The surface covered by this nanobody is a helical face of an archaeal HEPN domain-containing protein, together with the loops beside it. Aromatic and small nonpolar side chains lie there among acidic and basic ones.

Target sequence: MREEAERWLKQSKADMKTAEDCFKDGNYYASAFFCQQAVEKALKALYIIRRKDFPPRTHNLLDLSLNLSLPEEVLRVARNLTPEFIVSRYPDAAGGVPAELYDKEKTERILELTRRFFEWLKKELEAS

Starting nanobody (VHH): EVQLVESGGGLVQAGGSLRLSCVASGITVGTAFLAWYRQPPGNERDWVATIFKDRENYADSVKGRFTVSRDNAKNTLYLQMNSLEPEDTATYYCWDFKRRIWGQGTLVTVSS

Predicted structure:
């Protein structure tokens, strides 16, 4: 595994820990943001491992997942965590406040999807 | 009253560096969930970087060239921009996710 992929995975794990800590603290928007960041970094690490090349400069988890031909369970996570949904959209959009859009129940679903992604990833990296 | 005030923008040649500041009042920068965004001329605002707790996260276009940081004593958020490219030309804004406030922005122009 390339040193670059290991750095992406280390940062991914740190973001995932922060996401869990934010959920425990009731900071649900931050928890969701760090879930997206954790998955993005993990997908870029997987890209390096499989393609032996620099990952695309994108924050779109679905594009990364489709490029890697990942299974539907991963695509579902990508759809829920795209940068357009959490990071790239205007945070002051009329009709909604990002912090108010992330209640406990929504964030818990996002965390569960993210945990399933990392369970899948662990098995995927062991098979490589 | 919560306010964010950006400064440090200017004209710089490609390859150069600038440090932007965002001075906050009414919030504690050290514990806030803050970001830098930028708006290129004629385009939508794009996320640049975030800082929260001990985590910094960057847009791919700036990773390795830009560093977000803060000085709690000055209650100030910084963006150190190195190896600037013409594509970095934009108005740069700081943003507080919890309170949903923008600063007024500071213009960075990178010439060839």
């Amino acid at each position: 595994m390339r040193e670059e992929a290991e750095r992406w995975l280390k940062q991914s794990k740190a973001d995932m820990k922060t996401a869990e800590d934010c959920f425990k603290d009731g900071n649900y928007y931050a928890s969701a943001f760090f879930c997206q960041q954790a998955v993005e970094k993990a997908l870029k690490a997987l890209y390096i491992i499989r393609r032996k090349d620099f990952p695309p400069r994108t924050h779109n988890l679905l594009d990364l997942s489709l490029n890697l031909s990942l299974p539907e369970e991963v695509l579902r996570v990508a759809r829920n965590l795209t940068p357009e949904f959490i990071v790239s959209r205007y945070p002051d959009a009329a009709g909604g406040v990002p912090a108010e859009l992330y209640d406990k129940e929504k964030t818990e679903r996002i965390l569960e999807l993210t945990r399933r992604f990392f369970e899948w990833l662990k098995k995927e990296l062991e098979a490589s | 009253e919560v306010q964010l005030v950006e400064s440090g923008g200017g004209l710089v040649q490609a390859g150069g560096s600038l440090r932007l500041s965002c001075v906050a009042s009414g919030i504690t920068v050290g514990t806030a969930f803050l970001a830098w965004y930028r708006q290129p001329p004629g385009n939508e605002r794009d996320w640049v970087a975030t800082i929260f707790k001990d985590r910094e996260n960057y847009a791919d276009s700036v990773k390795g060239r830009f560093t977000v940081s803060r000085d709690n004593a000055k209650n100030t958020l910084y963006l150190q921009m190195n190896s600037l490219e013409p594509e970095d030309t934009a108005t740069y804004y700081c943003w507080d996710f919890k309170r949903r406030i923008w600063g007024q922005g500071t213009l960075v122009t990178v010439s060839s």

Residues are numbered sequentially along each chain, without an antibody numbering scheme. All structures and changes in binding described here come from computation, not experiment. Each candidate carries one swap in the binder and is compared with the incumbent, the best design so far, which is initially the starting nanobody.

## F97V

The binder's F97, in CDR3, rests against target Y29. When it is swapped for valine, predicted binding is reduced, and the starting design remains the incumbent. The candidate cannot be placed reliably on the target. Valine is hydrophobic but short and branched, and probably cannot replace a broad ring against the tyrosine.

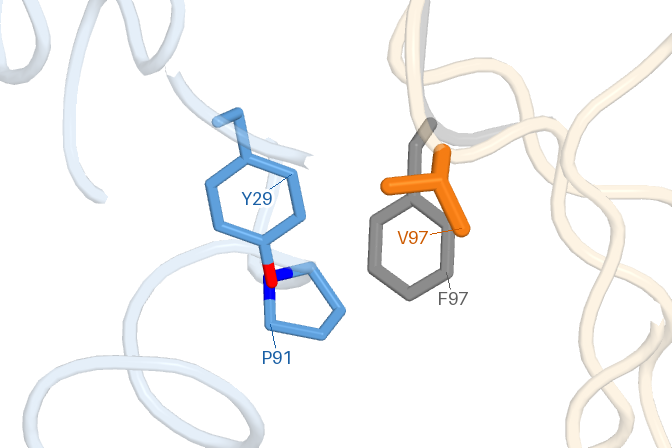
F97V near target Y29 and P91, with the old side chain in gray, the new one in orange and target residues in blue. Only one of the repeated predictions is pictured each time, with dashes for its possible hydrogen bonds; the description keeps to bonds found in a majority of the models.

## F97L

Leucine offers a longer aliphatic replacement for the same ring beside target Y29. Predicted binding is greatly reduced, and no dependable pose emerges. Hydrophobicity alone seems insufficient here, although the contacts do not explain why leucine fares worse than valine.

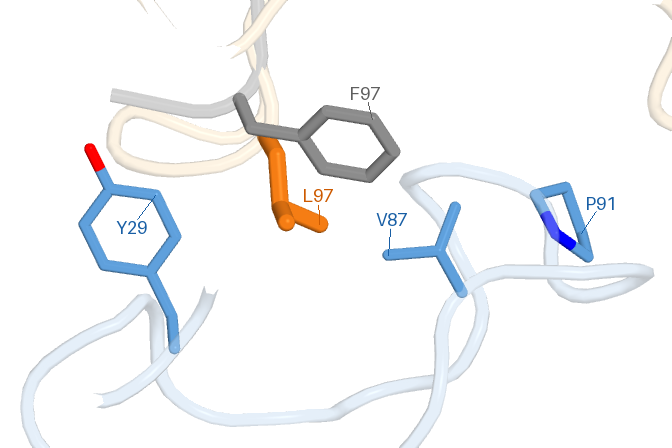
F97L with target Y29, V87 and P91.

## R55K

In CDR2, the binder's R55 forms a hydrogen bond to target Q11 and a salt bridge with D15, lies against A14, T18 and F34, and approaches the like charge of K41. Lysine keeps the positive charge, yet predicted binding is sharply reduced. The candidate's position is uncertain. Arginine's flat guanidinium group may supply reach and hydrogen bonding that a simple amine cannot match.

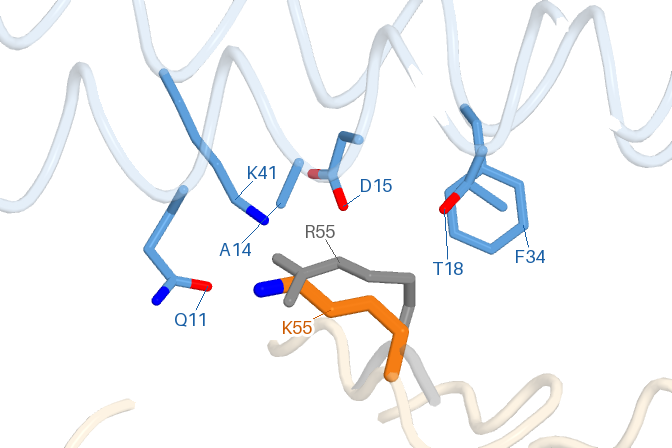
R55K laid onto the earlier design's pose, among target Q11, A14, D15, T18, F34 and K41.

## R55N

This swap puts a short, neutral amide in place of the arginine that reaches target Q11 and D15. The result is a large reduction in predicted binding, with no trustworthy placement. Taken with lysine, it suggests that neither charge nor hydrogen-bonding ability alone substitutes for arginine.

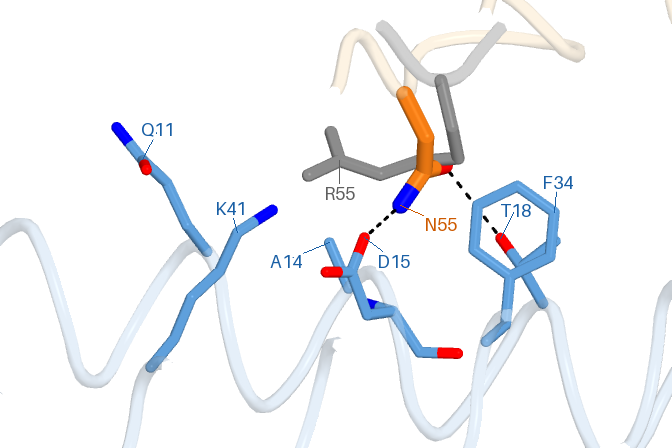
R55N with target Q11, A14, D15, T18, F34 and K41.

## F97S

Serine replaces the binder's F97 ring, the partner of target Y29, with a small polar group. Predicted binding is reduced, and the pose is unresolved. The losses at this position do not follow side-chain size, but every replacement so far lacks an aromatic ring, which may be the common cause.

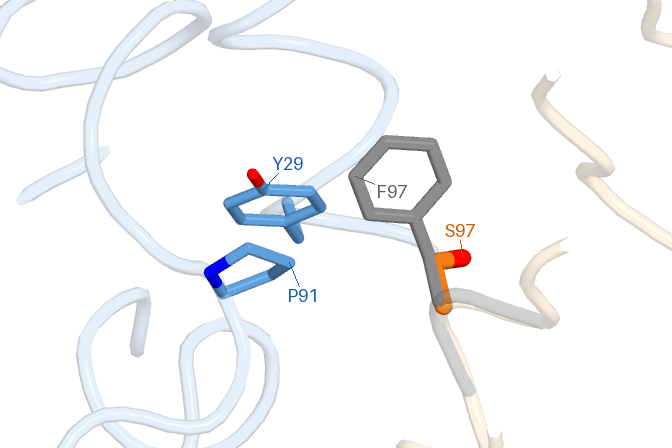
F97S laid onto the earlier design's pose, beside target Y29 and P91.

## R100H

The binder's R100, in CDR3, touches target V97 and is swapped here for histidine. This candidate shows heavily reduced predicted binding and settles into no convincing arrangement. Histidine is shorter and mostly uncharged, but the modest original contact does not account for so large a loss.

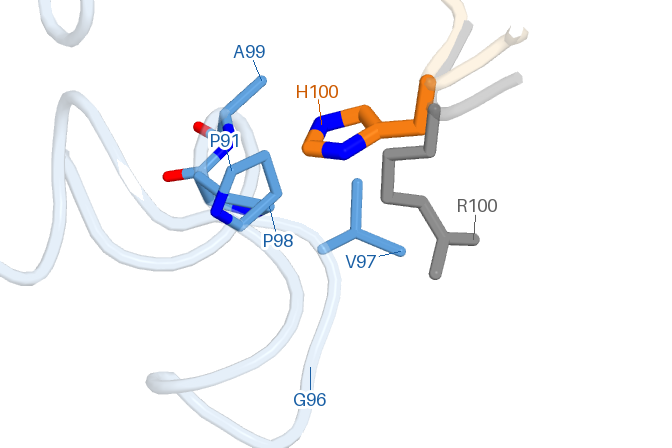
R100H near target P91, G96, V97, P98 and A99.

## F52W

In CDR2, the binder's F52 nestles against target C22, A30 and F34. With tryptophan in its place, predicted binding is reduced. No reliable pose is available to show why, though a double ring may be too bulky for the space that phenylalanine occupies.

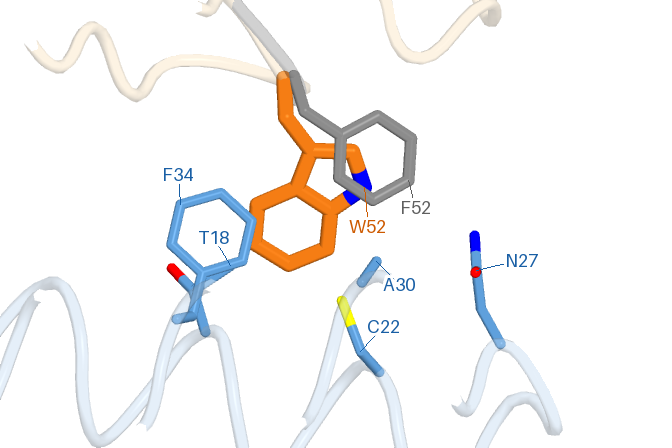
F52W laid onto the earlier design's pose, with target T18, C22, N27, A30 and F34.

## K53G

Swapping the binder's K53 for glycine removes a CDR2 side chain that forms a salt bridge with target D25. Predicted binding is much reduced, and the candidate's placement becomes doubtful. Loss of the charge pair is a plausible cause, although glycine could also loosen the loop.

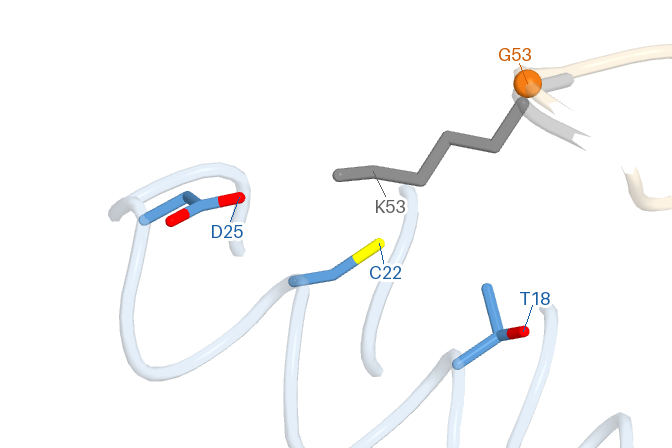
K53G laid onto the earlier design's pose, near target T18, C22 and D25.

## F97W

Tryptophan enlarges the aromatic side chain of the binder's F97, which touches target Y29. Predicted binding is improved, and this candidate becomes the incumbent. W97 lies against target Y29, A30, F33 and F34, while its backbone makes a hydrogen bond to N27. The larger ring probably covers this nonpolar patch more fully.

The pose also shifts. Binder F33 gains contact with target C22, and binder W47 with target F34 and Q37. Binder T50 leaves target F33, while binder R55 loses its salt bridge with D15 but escapes the like charge of K41. The benefit may therefore come partly from reseating the whole interface.

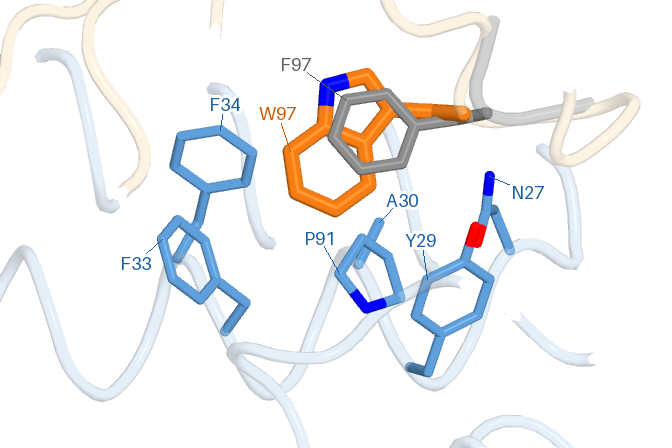
F97W, with the old binder laid onto the new pose, among target N27, Y29, A30, F33, F34 and P91.

## Y58D

The binder's Y58, in CDR2, makes a hydrogen bond to target K41 through its backbone. Aspartate leaves predicted binding essentially unchanged, so the F97W design stays as incumbent. The backbone bond persists, which likely explains the tolerance for a very different side chain. Binder K53 also regains its salt bridge with target D25, without evident benefit.

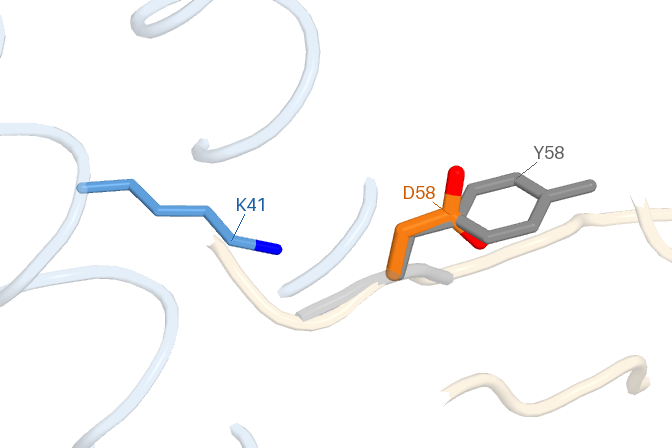
Y58D beside target K41.

## N57D

In the incumbent's pose, binder N57 of CDR2 forms hydrogen bonds with target D15, T18 and the backbone of A14, and touches T18 and F34. Aspartate has nearly the same shape, but predicted binding is severely reduced. No credible pose is found. The swap replaces a hydrogen-bond donor with a negative charge that D15 would be expected to repel.

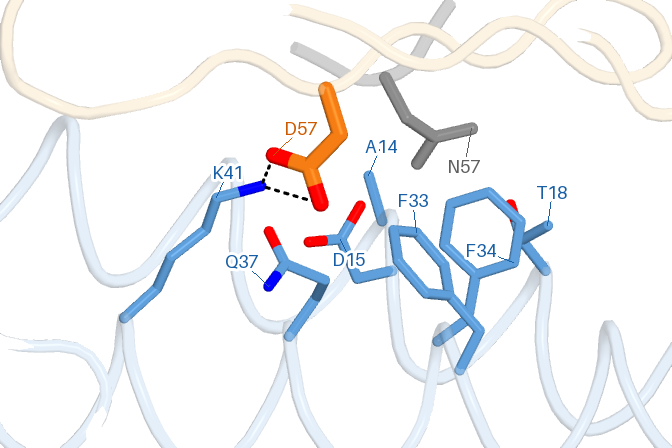
N57D with target A14, D15, T18, F33, F34, Q37 and K41.

## F33Y

The binder's F33, in CDR1, sits against target C22, A30 and F34. Swapping it for tyrosine adds just a hydroxyl, and a steep reduction in predicted binding follows. Y33 keeps the contact with C22 but loses A30 and F34. The hydroxyl probably fits poorly in this close, nonpolar setting and displaces the ring.

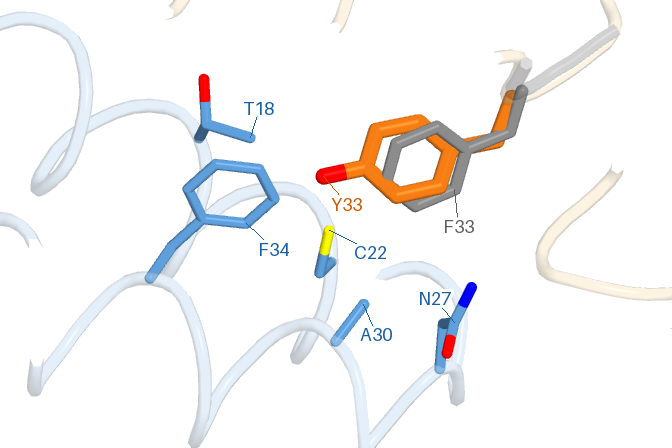
F33Y near target T18, C22, N27, A30 and F34.

## R100L

Binder R100 now touches target A99, and leucine offers a purely nonpolar replacement. Predicted binding is strongly reduced, with the candidate's orientation left undetermined. As with histidine, the contacts give little explanation. Arginine's length or charge may matter indirectly, perhaps by supporting the shape of CDR3.

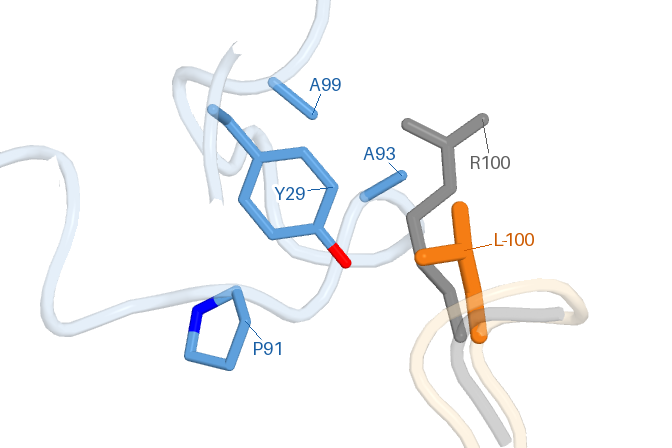
R100L laid onto the earlier design's pose, with target Y29, P91, A93 and A99.

## D54G

The binder's D54 lies between K53 and R55 in CDR2 and has no persistent contact with the target. With glycine there, predicted binding is improved, and the incumbent now carries both F97W and D54G.

G54 makes no lasting contact either, but its neighbors change. Binder K53 leans against target D21 and forms the salt bridge with D25, while binder R55 is no longer near the like charge of target K17. Glycine may ease the turn, or the loop may benefit from shedding a negative charge near the target's aspartates. The salt bridge alone is an unlikely explanation, since it also appeared with Y58D.

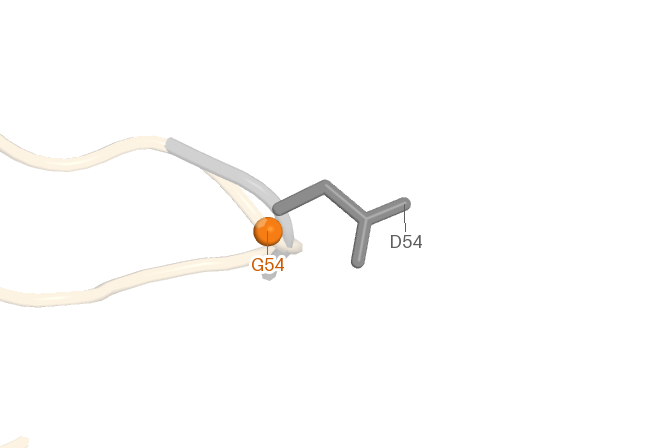
D54G, with no target residue close enough to be drawn.

## W95K

In CDR3, the binder's W95 lies against target P91 and D92. Lysine at this position reduces predicted binding, and the incumbent stands. K95 forms a salt bridge with D92 but gives up the contact with P91. The new charge pair apparently fails to compensate for losing a broad ring against the proline.

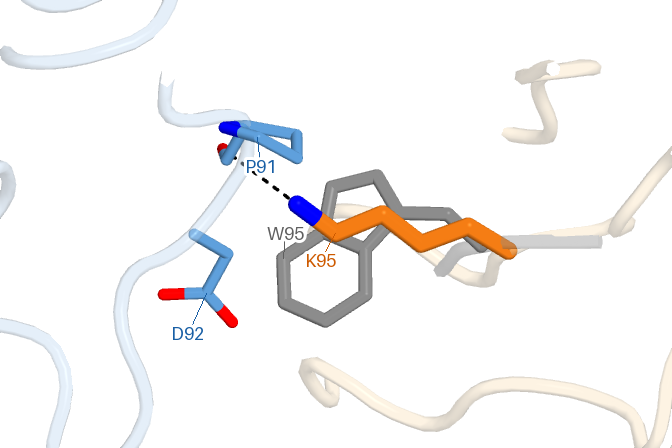
W95K beside target P91 and D92.

## W97F

This swap returns the binder's W97, which covers target Y29, A30, F33 and F34, to phenylalanine while retaining G54. Predicted binding is reduced by a wide margin, and the pose is no longer well defined. G54 evidently cannot make up for the smaller ring, which supports the inference that tryptophan anchors this arrangement.

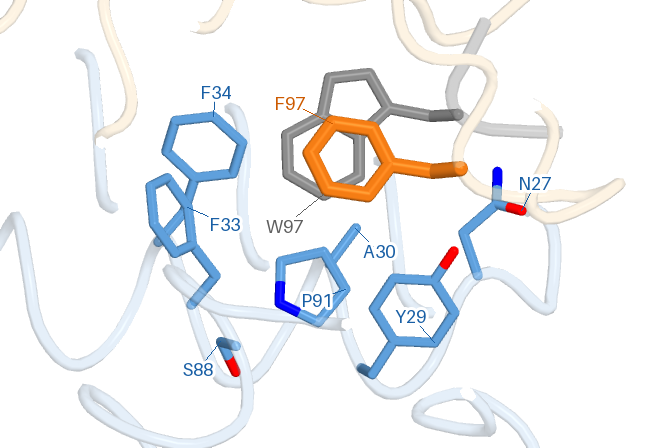
W97F with target N27, Y29, A30, F33, F34, S88 and P91.

## N57M

Methionine replaces the binder's N57, whose hydrogen bonds go to target D15, T18 and the A14 backbone. The reduction in predicted binding is large. M57 touches target F33 and F34 but makes none of those bonds. Elsewhere, binder F52 loses contact with target D21, and binder K63 with target Q11. Together with aspartate, this suggests that the site needs a compact, neutral hydrogen-bond donor.

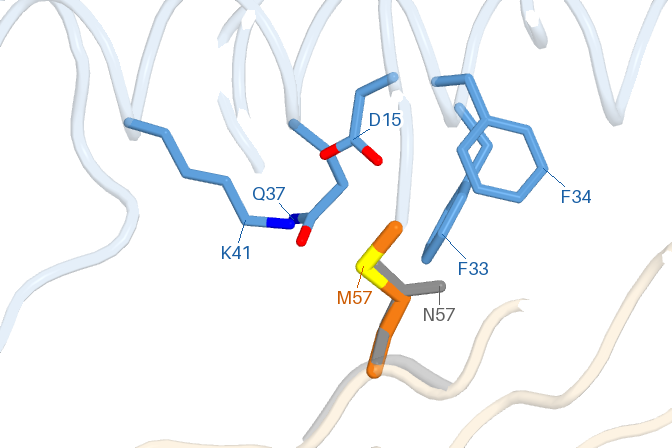
N57M, with the old binder laid onto the new pose, near target D15, F33, F34, Q37 and K41.

## The resulting design

The best design overall carries F97W and D54G. Its predicted binding is greatly improved over the starting nanobody, although the modelled interface is only moderately certain.

Final sequence: EVQLVESGGGLVQAGGSLRLSCVASGITVGTAFLAWYRQPPGNERDWVATIFKGRENYADSVKGRFTVSRDNAKNTLYLQMNSLEPEDTATYYCWDWKRRIWGQGTLVTVSS

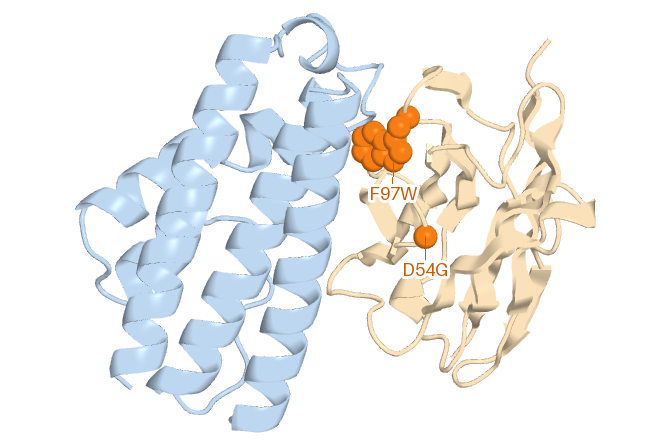
The whole final complex, with the target in pale blue, the binder in pale orange and the side chains that differ from the start as orange spheres.

## What the target asks of a binder

The predictions favor aromatic cover for the target patch formed by C22, Y29, A30, F33 and F34. Tryptophan does best at binder position 97, whereas phenylalanine outperforms tyrosine at 33 and, in the starting pose, tryptophan at 52. Against target P91 and D92, binder W95 is preferred to lysine. Framework residues, including W47 on the helical face and W102 at P91 and D92, extend the modelled interface but were not varied.

Along the target's acidic stretch, the predictions favor binder N57 at D15 and T18, K53 at D25, and R55, which in the final design pairs with D21. Replacements for K53 and R55 were tested only in the starting pose. Glycine is preferred to aspartate at binder position 54, and R100 is worth retaining despite its sparse contacts. Position 58, which bonds through its backbone, accepts either tyrosine or aspartate.

The changes to avoid, by these predictions, are a smaller side chain at binder position 97, extra bulk at 33 or 52, an acidic or nonpolar residue at 57, and the loss of the long basic side chains at 53, 55 and 100.